# Mutating a minibinder against a tetratricopeptide repeat protein

The target is a tetratricopeptide repeat protein from Prevotellaceae, possibly just one domain of it. The site is a mostly helical surface where nonpolar side chains lie among polar and charged ones.

Target sequence: MKLFRNLFRKKERKEPEVTVAEHERPIFEGQEAATEESAQTAESSDSLLDTFNRLQQQADKSPEDTDLLLRMAEIAYQLKDYVAMQDACEKAIVVDNRLLRAYHLYAQACSAQHDTINAIAMSTKAIMLLEEQDTAYPSAAELYRLRGQQLMLVGDKAGAETDMKKMLQLDSSAARQVSGDFEAEGRD

Starting binder, 67 residues: LLEEVKQRRELVRRYGGSPAQQRRAVAMLALMIDKDEYPDVVEAIQEMLDDGASPEDILDEVEEMLA

This is the structural model for those sequences.
Amino acid sequence: MKLFRNLFRKKERKEPEVTVAEHERPIFEGQEAATEESAQTAESSDSLLDTFNRLQQQADKSPEDTDLLLRMAEIAYQLKDYVAMQDACEKAIVVDNRLLRAYHLYAQACSAQHDTINAIAMSTKAIMLLEEQDTAYPSAAELYRLRGQQLMLVGDKAGAETDMKKMLQLDSSAARQVSGDFEAEGRD
Amino acid sequence: LLEEVKQRRELVRRYGGSPAQQRRAVAMLALMIDKDEYPDVVEAIQEMLDDGASPEDILDEVEEMLA
Repeated sequence: MKLFRNLFRKKERKEPEVTVAEHERPIFEGQEAATEESAQTAESSDSLLDTFNRLQQQADKSPEDTDLLLRMAEIAYQLKDYVAMQDACEKAIVVDNRLLRAYHLYAQACSAQHDTINAIAMSTKAIMLLEEQDTAYPSAAELYRLRGQQLMLVGDKAGAETDMKKMLQLDSSAARQVSGDFEAEGRD
Repeated sequence: LLEEVKQRRELVRRYGGSPAQQRRAVAMLALMIDKDEYPDVVEAIQEMLDDGASPEDILDEVEEMLA
């Protein structure tokens, strides 16, 4: 069953060559009514990658713009390119090493790569900044959830339980929780 | 800073991880440190990483430098 989905993705996302982007040019012309289908297939991955590349060019011209770097990290997460995600976070930390959201996103990338120690280390740094600054951080509950899950993986059940209690204290938003881990990052 | 180094050292010692994960933990520590305030510490971490020192040895050195 899962093979069907992978097969569809591979077929739709194969990008042969450049100008042959024709791939479906004639189809677009002859089948203008299928615009939505073509847009759905072509835009899901390609438009994200195009967005990332444009942000990269802007960041090359403005390397101290941490908002651009964090946006790139968010796009990289959607592309499942966790190495690019970490690279963008690292660059943001070089510019501002107290940028809570950069450490949070970095920890998410580590978690996705099963780098549990670094997921704990970076989420711990983000939590220290959160508590030190007494800052309203919209993703605070998700940050404690992330560390608690990682602590469980290394067998620190007491630490995991403490973090899960913190998550629940911060907000009933834990009851709304979903797989999409980035939704709260826009506020910092 | 000393508290952050001690926490990182405890993570490496208590929970282990792969050698690559431990090296990443040390490398990220160097990024977290304010170079204007602790340039010698940042340089020491980078030099010891380049020399192939173990993450545990690097964290021991940094803790001594900050003590």

The binder's first helix lies against target Ile120, Ala121, Thr124, Lys125, Met128 and Val154. Its second helix meets a patch that includes target Glu90, Ile93, Tyr103, Tyr106, Asp115, Asn118 and Met122.

All structures and binding changes here are computed, not measured. Each trial mutates the best design so far and is compared with it.

## Trial 1

What is the call on p.Glu4Leu with p.Met28Ile: keep, cut or indifferent?

Result: Cut; predicted binding worsens. In the first helix, binder Glu4 forms a salt bridge with target Lys125 and touches Met128, while uncharged leucine keeps only the Met128 contact. In the second, binder Ile28 still meets target Tyr106 and Met122 but trades Glu90 for Asn118, and the binder shifts. The lost charge pair may matter, but the two mutations cannot be judged separately.

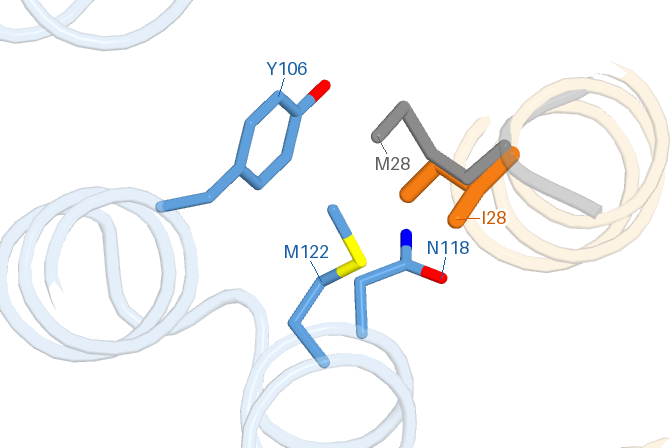
Binder p.Met28Ile near target Tyr106, Asn118 and Met122, with the old binder laid onto the new pose, the old side chain gray, the new one orange and target residues blue. Dashes in these pictures mark polar contacts in a single prediction; the text follows the consensus of the predictions, so the two can differ.

## Trial 2

The mutation p.Ala25Met would impair recognition of the target. True?

Result: Not true; recognition is predicted to improve. In the second helix, binder Ala25 offers only a backbone hydrogen bond to target Asn118. Methionine keeps that bond and reaches target Ile117, probably covering nonpolar surface that alanine is too short to bury. Met25 is carried forward.

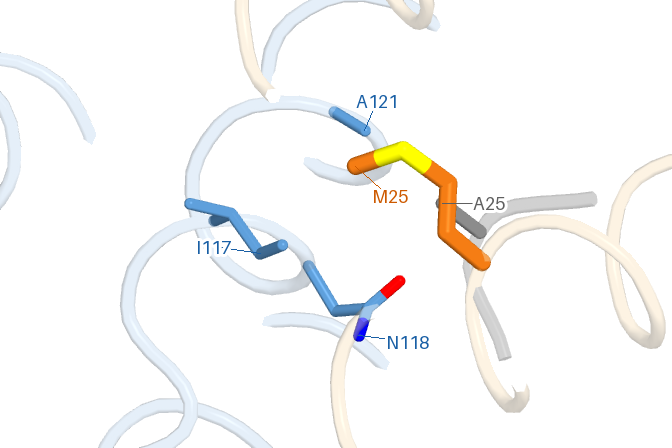
Binder p.Ala25Met beside target Ile117, Asn118 and Ala121.

## Trial 3

So if I introduce p.Met28Phe, does binding go down?

Result: Yes, predicted binding drops. Binder Met28 rests against target Glu90, Tyr106 and Met122. Phenylalanine retains these and adds Ile93 and Tyr103, so the contacts alone do not explain the loss. A rigid ring may fit less comfortably than a flexible chain.

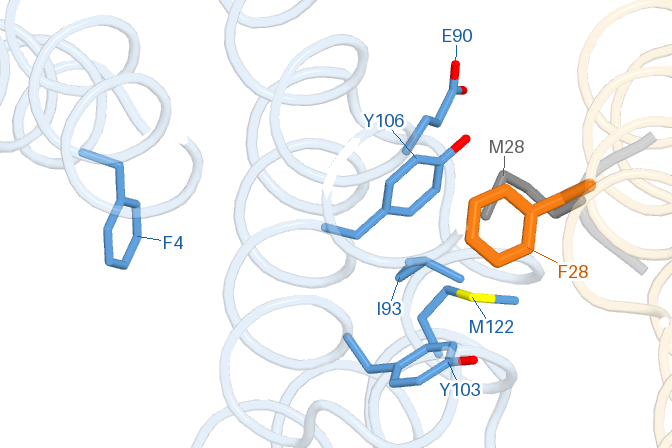
Binder p.Met28Phe among target Glu90, Ile93, Tyr103, Tyr106 and Met122.

## Trial 4

Is there any binding benefit from p.Met25Arg?

Result: None; it is a large predicted liability. Binder Met25 lies against target Ile117, but with arginine the binder cannot be placed reliably, so its new contacts are unknown. A charged group plausibly suits that nonpolar neighbor poorly.

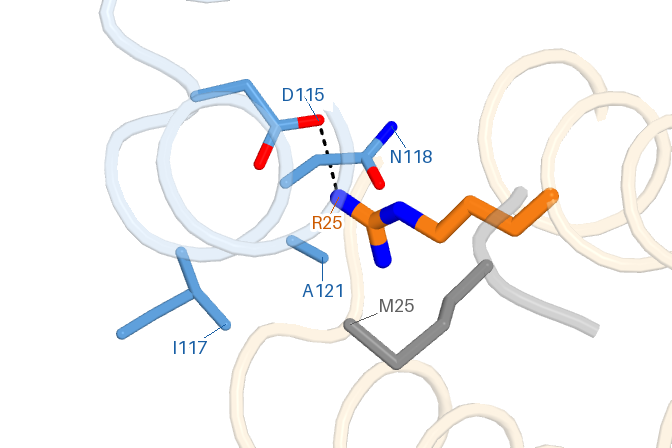
Binder p.Met25Arg with target Asp115, Ile117, Asn118 and Ala121.

## Trial 5

Keep, cut or indifferent: what is the call on p.Met25His?

Result: Cut; modelled binding worsens sharply. Binder His25 forms a hydrogen bond with target Asn118 but loses methionine's contact with Ile117. This suggests that a polar interaction does not make up for nonpolar packing here.

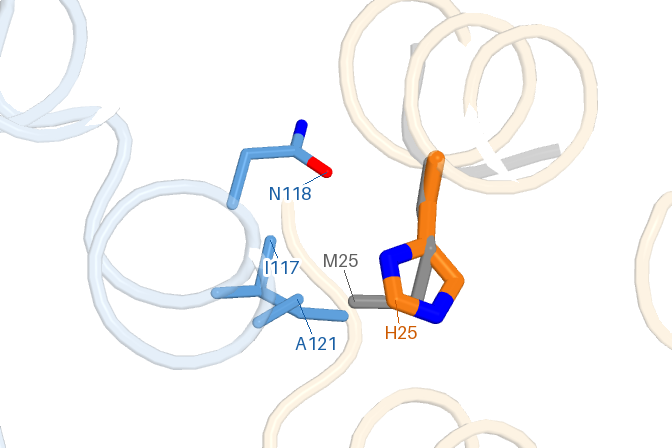
Binder p.Met25His beside target Ile117, Asn118 and Ala121.

## Trial 6

Is it true that p.Val12Ile would impair recognition of the target?

Result: Not true; predicted recognition improves. Binder Val12, in the first helix, has no consistent contact with the target, and the slightly larger isoleucine just grazes target Ile117. So faint a contact hardly explains the gain, though the extra carbon may help fill the edge of the interface. Ile12 joins Met25 in the best design so far.

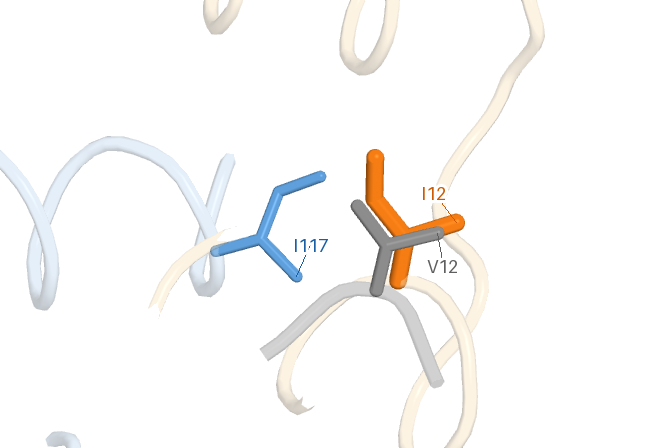
Binder p.Val12Ile near target Ile117.

## Trial 7

If I introduce p.Glu4Arg and p.Met25Gln together, does binding go down?

Result: Yes, predicted binding falls steeply. Beforehand, binder Glu4 pairs with target Lys125, and binder Met25 sits against target Ile117 and Asn118. The mutant yields no trustworthy arrangement of the complex. Charge reversal at one position and added polarity at the other are both plausible causes, which this trial cannot separate.

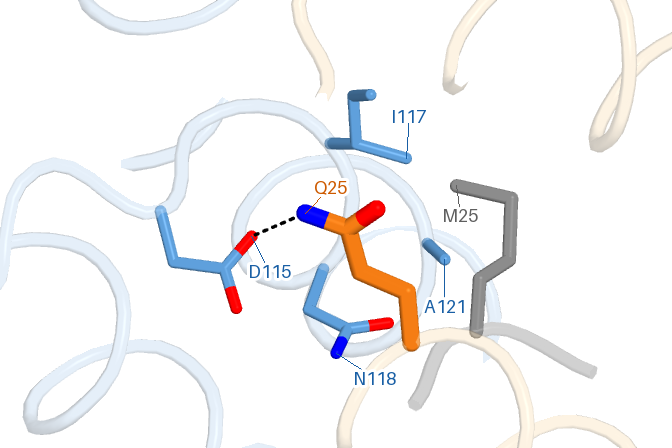
Binder p.Met25Gln with target Asp115, Ile117, Asn118 and Ala121.

## Trial 8

Does any binding benefit come from p.Met25Ile with p.Met28Phe?

Result: None; the pair is a major predicted liability. Binder Ile25 keeps the contact with target Ile117 and the backbone bond to Asn118, but no longer nestles against Asn118. Binder Phe28 gains target Ile93 and Tyr103 and loses Glu90.

Elsewhere, binder Gln7, Arg8 and Met32 lose contacts with target Thr124, Ala121 and Met122, respectively. New polar links from binder Arg14 and Tyr15 to target Asp156 apparently do not compensate. Both substitutions are nonpolar, so shape is a likely problem.

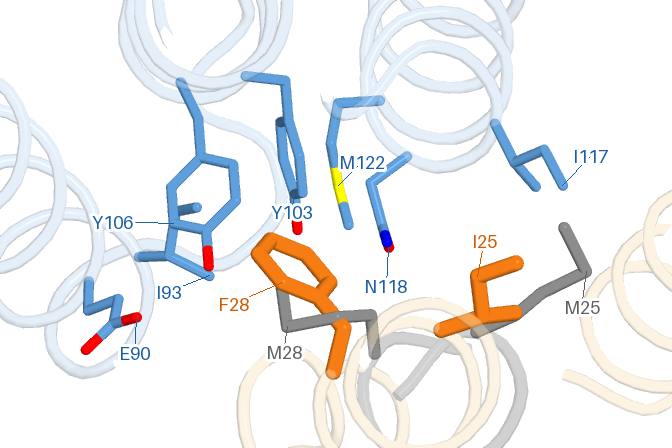
Binder p.Met25Ile and p.Met28Phe among target Glu90, Ile93, Tyr103, Tyr106, Ile117, Asn118 and Met122.

## Trial 9

What is the call on p.Gln21Asn: keep, cut or indifferent?

Result: Indifferent; predicted binding is about flat. At binder position 21, in the second helix, the shorter amide loses touch with target Ile117. It preserves the contact with target Asp115 and the backbone bond to Asn118, which may be enough. The best design so far retains Gln21.

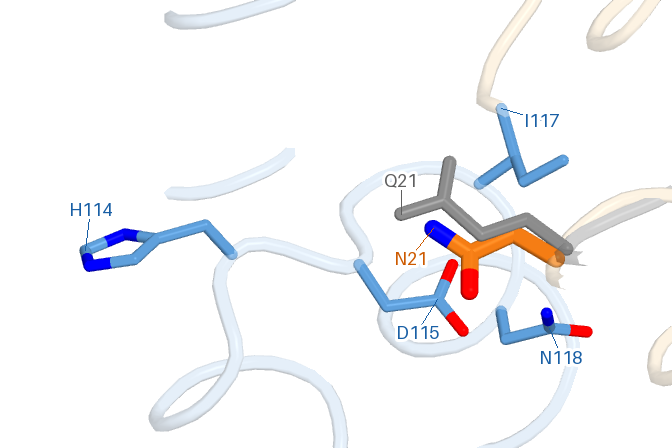
Binder p.Gln21Asn beside target His114, Asp115, Ile117 and Asn118.

## Trial 10

Combining p.Leu11Tyr and p.Met32Phe would impair recognition of the target. True?

Result: True; recognition is predicted to suffer badly. In the first helix, binder Tyr11 keeps leucine's contacts with target Ile120 and Ala121, adds Ile117 and hydrogen bonds to Thr124, while binder Gln7 loses its hold on that threonine. In the second, binder Phe32 keeps target Tyr103 and Lys125 and makes a backbone bond to Asn97, but loses Met122. Either ring may be too bulky for its place.

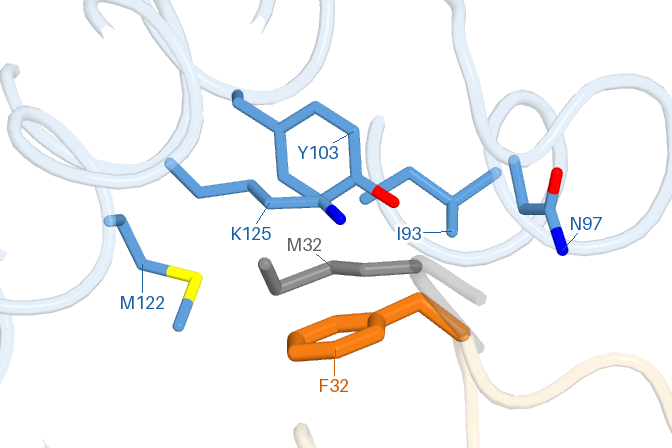
Binder p.Met32Phe among target Ile93, Asn97, Tyr103, Met122 and Lys125.

## Trial 11

So if I introduce p.Met32Lys, does binding go down?

Result: Yes, computed binding drops a long way. Binder Lys32 still touches target Tyr103 and Lys125 but gives up Met122, and binder Arg8 no longer rests on target Ala121. The likely costs are lost nonpolar packing and a positive charge near the target's own Lys125.

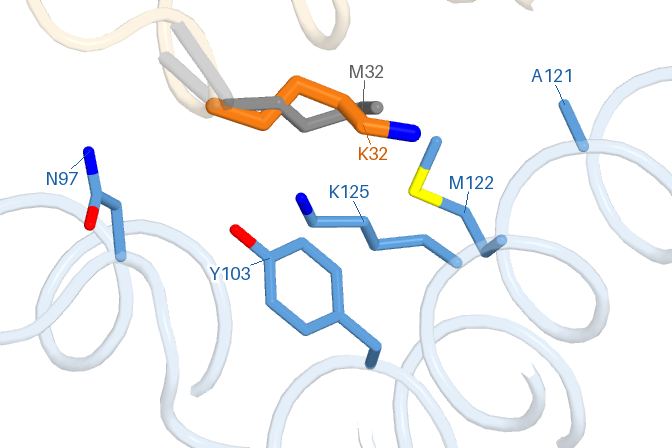
Binder p.Met32Lys with target Asn97, Tyr103, Ala121, Met122 and Lys125.

## Trial 12

With binder Ile12 now in place, is there any binding benefit from p.Met28Phe?

Result: None; it is again a predicted liability. The ring adds target Ile93 and Tyr103 to methionine's contacts, and binder Gln21 gains a hydrogen bond to the backbone of target His114, none of which explains the decline. The loss is smaller than in trial 8, suggesting that p.Met25Ile adds harm in that pairing.

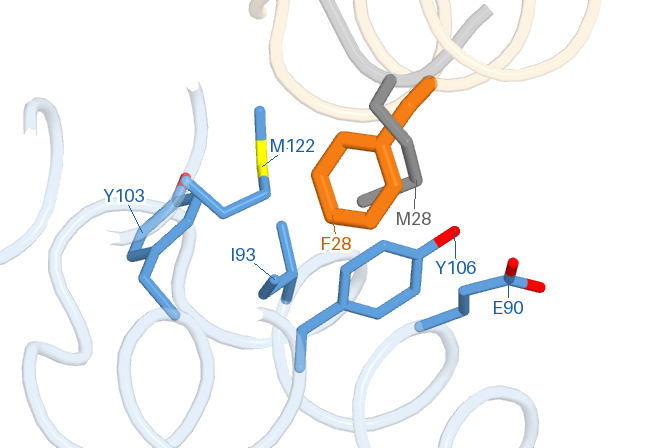
Binder p.Met28Phe beside target Glu90, Ile93, Tyr103, Tyr106 and Met122.

## Trial 13

Keep, cut or indifferent: what is the call on p.Glu4Arg alone?

Result: Cut; predicted binding worsens greatly. The salt bridge from binder Glu4 to target Lys125 gives way to two positive charges close together, and the contact with target Met128 disappears. Binder Gln7 and Arg8 also lose contacts with target Thr124 and Ala121, as though repulsion loosens this end of the helix. This mutation could account for the loss in trial 7, leaving the effect of p.Met25Gln unknown.

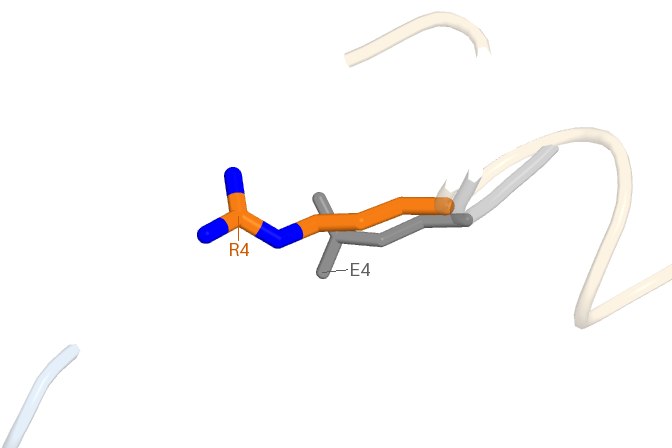
Binder p.Glu4Arg, with the old binder laid onto the new pose and no target residue near enough to draw.

## Trial 14

Is it true that p.Arg8Ser would impair recognition of the target?

Result: True; predicted recognition is impaired. Binder Arg8, in the first helix, lies against target Ala121 and hydrogen bonds to its backbone. Serine makes no lasting contact, probably because it is too short. A new contact between binder Leu31 and target Ile93 does not appear to offset the loss.

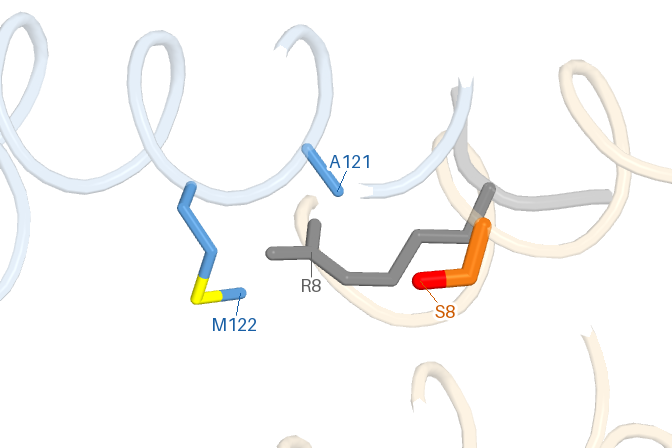
Binder p.Arg8Ser near target Ala121 and Met122.

## Trial 15

If I introduce p.Leu11Glu, does binding go down?

Result: Yes, modelled binding drops. Binder Leu11 covers target Ile120 and Ala121, whereas glutamate touches only Ala121. The binder shifts: its Tyr15 reaches target Ile120 and Leu151 and its Arg14 pairs with target Asp156, but its Gln7 loses the bond to target Thr124 and its Gln21 leaves target Ile117. A carboxylate is probably a poor match for this nonpolar patch.

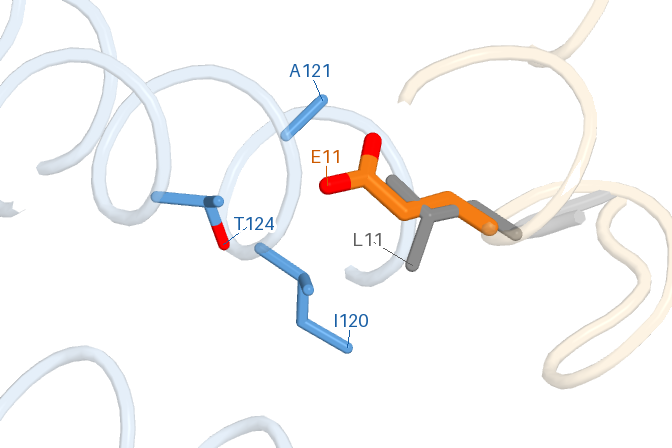
Binder p.Leu11Glu near target Ile120, Ala121 and Thr124, with the old binder laid onto the new pose.

## Trial 16

Is there any binding benefit from p.Gln21Asn with p.Leu31Val?

Result: Yes, a predicted benefit. Binder Asn21 keeps glutamine's contacts with target Asp115, Ile117 and Asn118 and adds a hydrogen bond to Asp115. Farther along the second helix, binder Val31 meets target Glu90 and Ile93, where leucine meets Glu90 and Val94.

Because p.Gln21Asn alone is neutral in trial 9, the gain seems to require p.Leu31Val, acting either by itself or with its partner. The shorter side chains may let the helix settle more snugly. Both are carried forward.

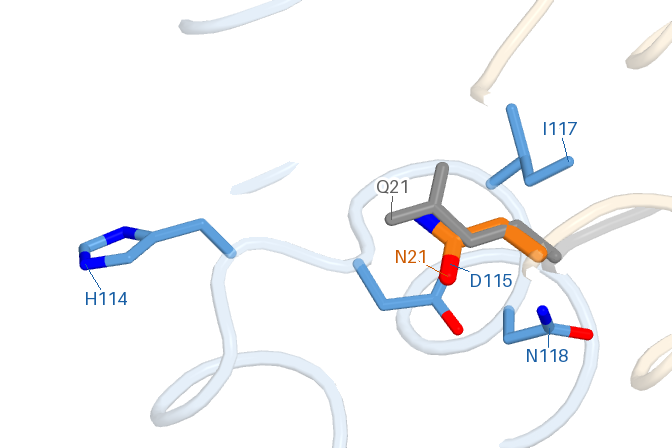
Binder p.Gln21Asn with target His114, Asp115, Ile117 and Asn118.

## Trial 17

What is the call on p.Val31Asn: keep, cut or indifferent?

Result: Cut; predicted binding is far weaker. Binder Val31 sits against target Glu90 and Ile93, but the asparagine variant has no dependable placement from which to read contacts. Asparagine is similar in size but polar, so it may serve poorly against Ile93. Val31 stays.

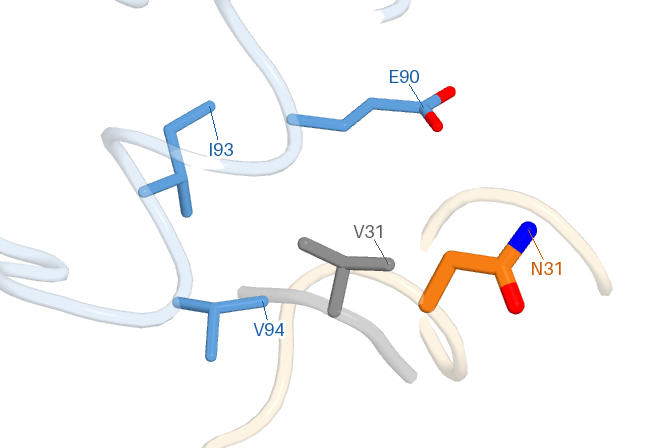
Binder p.Val31Asn near target Glu90, Ile93 and Val94.

## Which design is best overall?

The design from trial 16 carries p.Val12Ile, p.Gln21Asn, p.Ala25Met and p.Leu31Val. It is predicted to bind far better than the starting binder, and its interface is modelled with confidence.

Final sequence: LLEEVKQRRELIRRYGGSPANQRRMVAMLAVMIDKDEYPDVVEAIQEMLDDGASPEDILDEVEEMLA

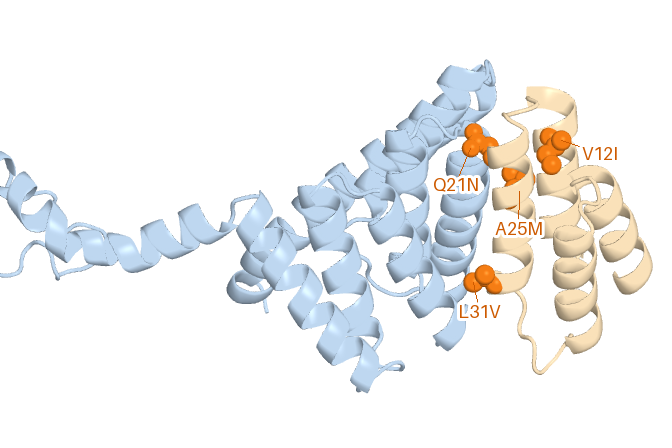
The whole final complex, with the target pale blue, the binder pale orange and side chains that differ from the start as orange spheres.

## What does this target want from a binder?

On the binder's first helix, the predictions favor a negative charge at position 4 opposite target Lys125, a long arginine at 8 reaching target Ala121, and nonpolar leucine at 11 over target Ile120. Isoleucine is preferred to valine at 12. Binder Gln7 and Tyr15 also make contacts, as does Arg24 on the second helix, but alternatives to these are untested.

On the second helix, the predictions favor flexible, nonpolar methionines: at 25 against target Ile117 and Asn118, at 28 against target Tyr106 and Met122, and at 32 against target Tyr103 and Met122. They also favor compact valine at 31 beside target Ile93, together with asparagine at 21 bonding to target Asp115.

They argue against a positive charge at binder position 4, 25 or 32, serine at 8, glutamate at 11, histidine at 25 and asparagine at 31. They also disfavor the aromatic pair at 11 and 32, and phenylalanine at 28, which touches more of the target than methionine does yet is predicted to bind less well.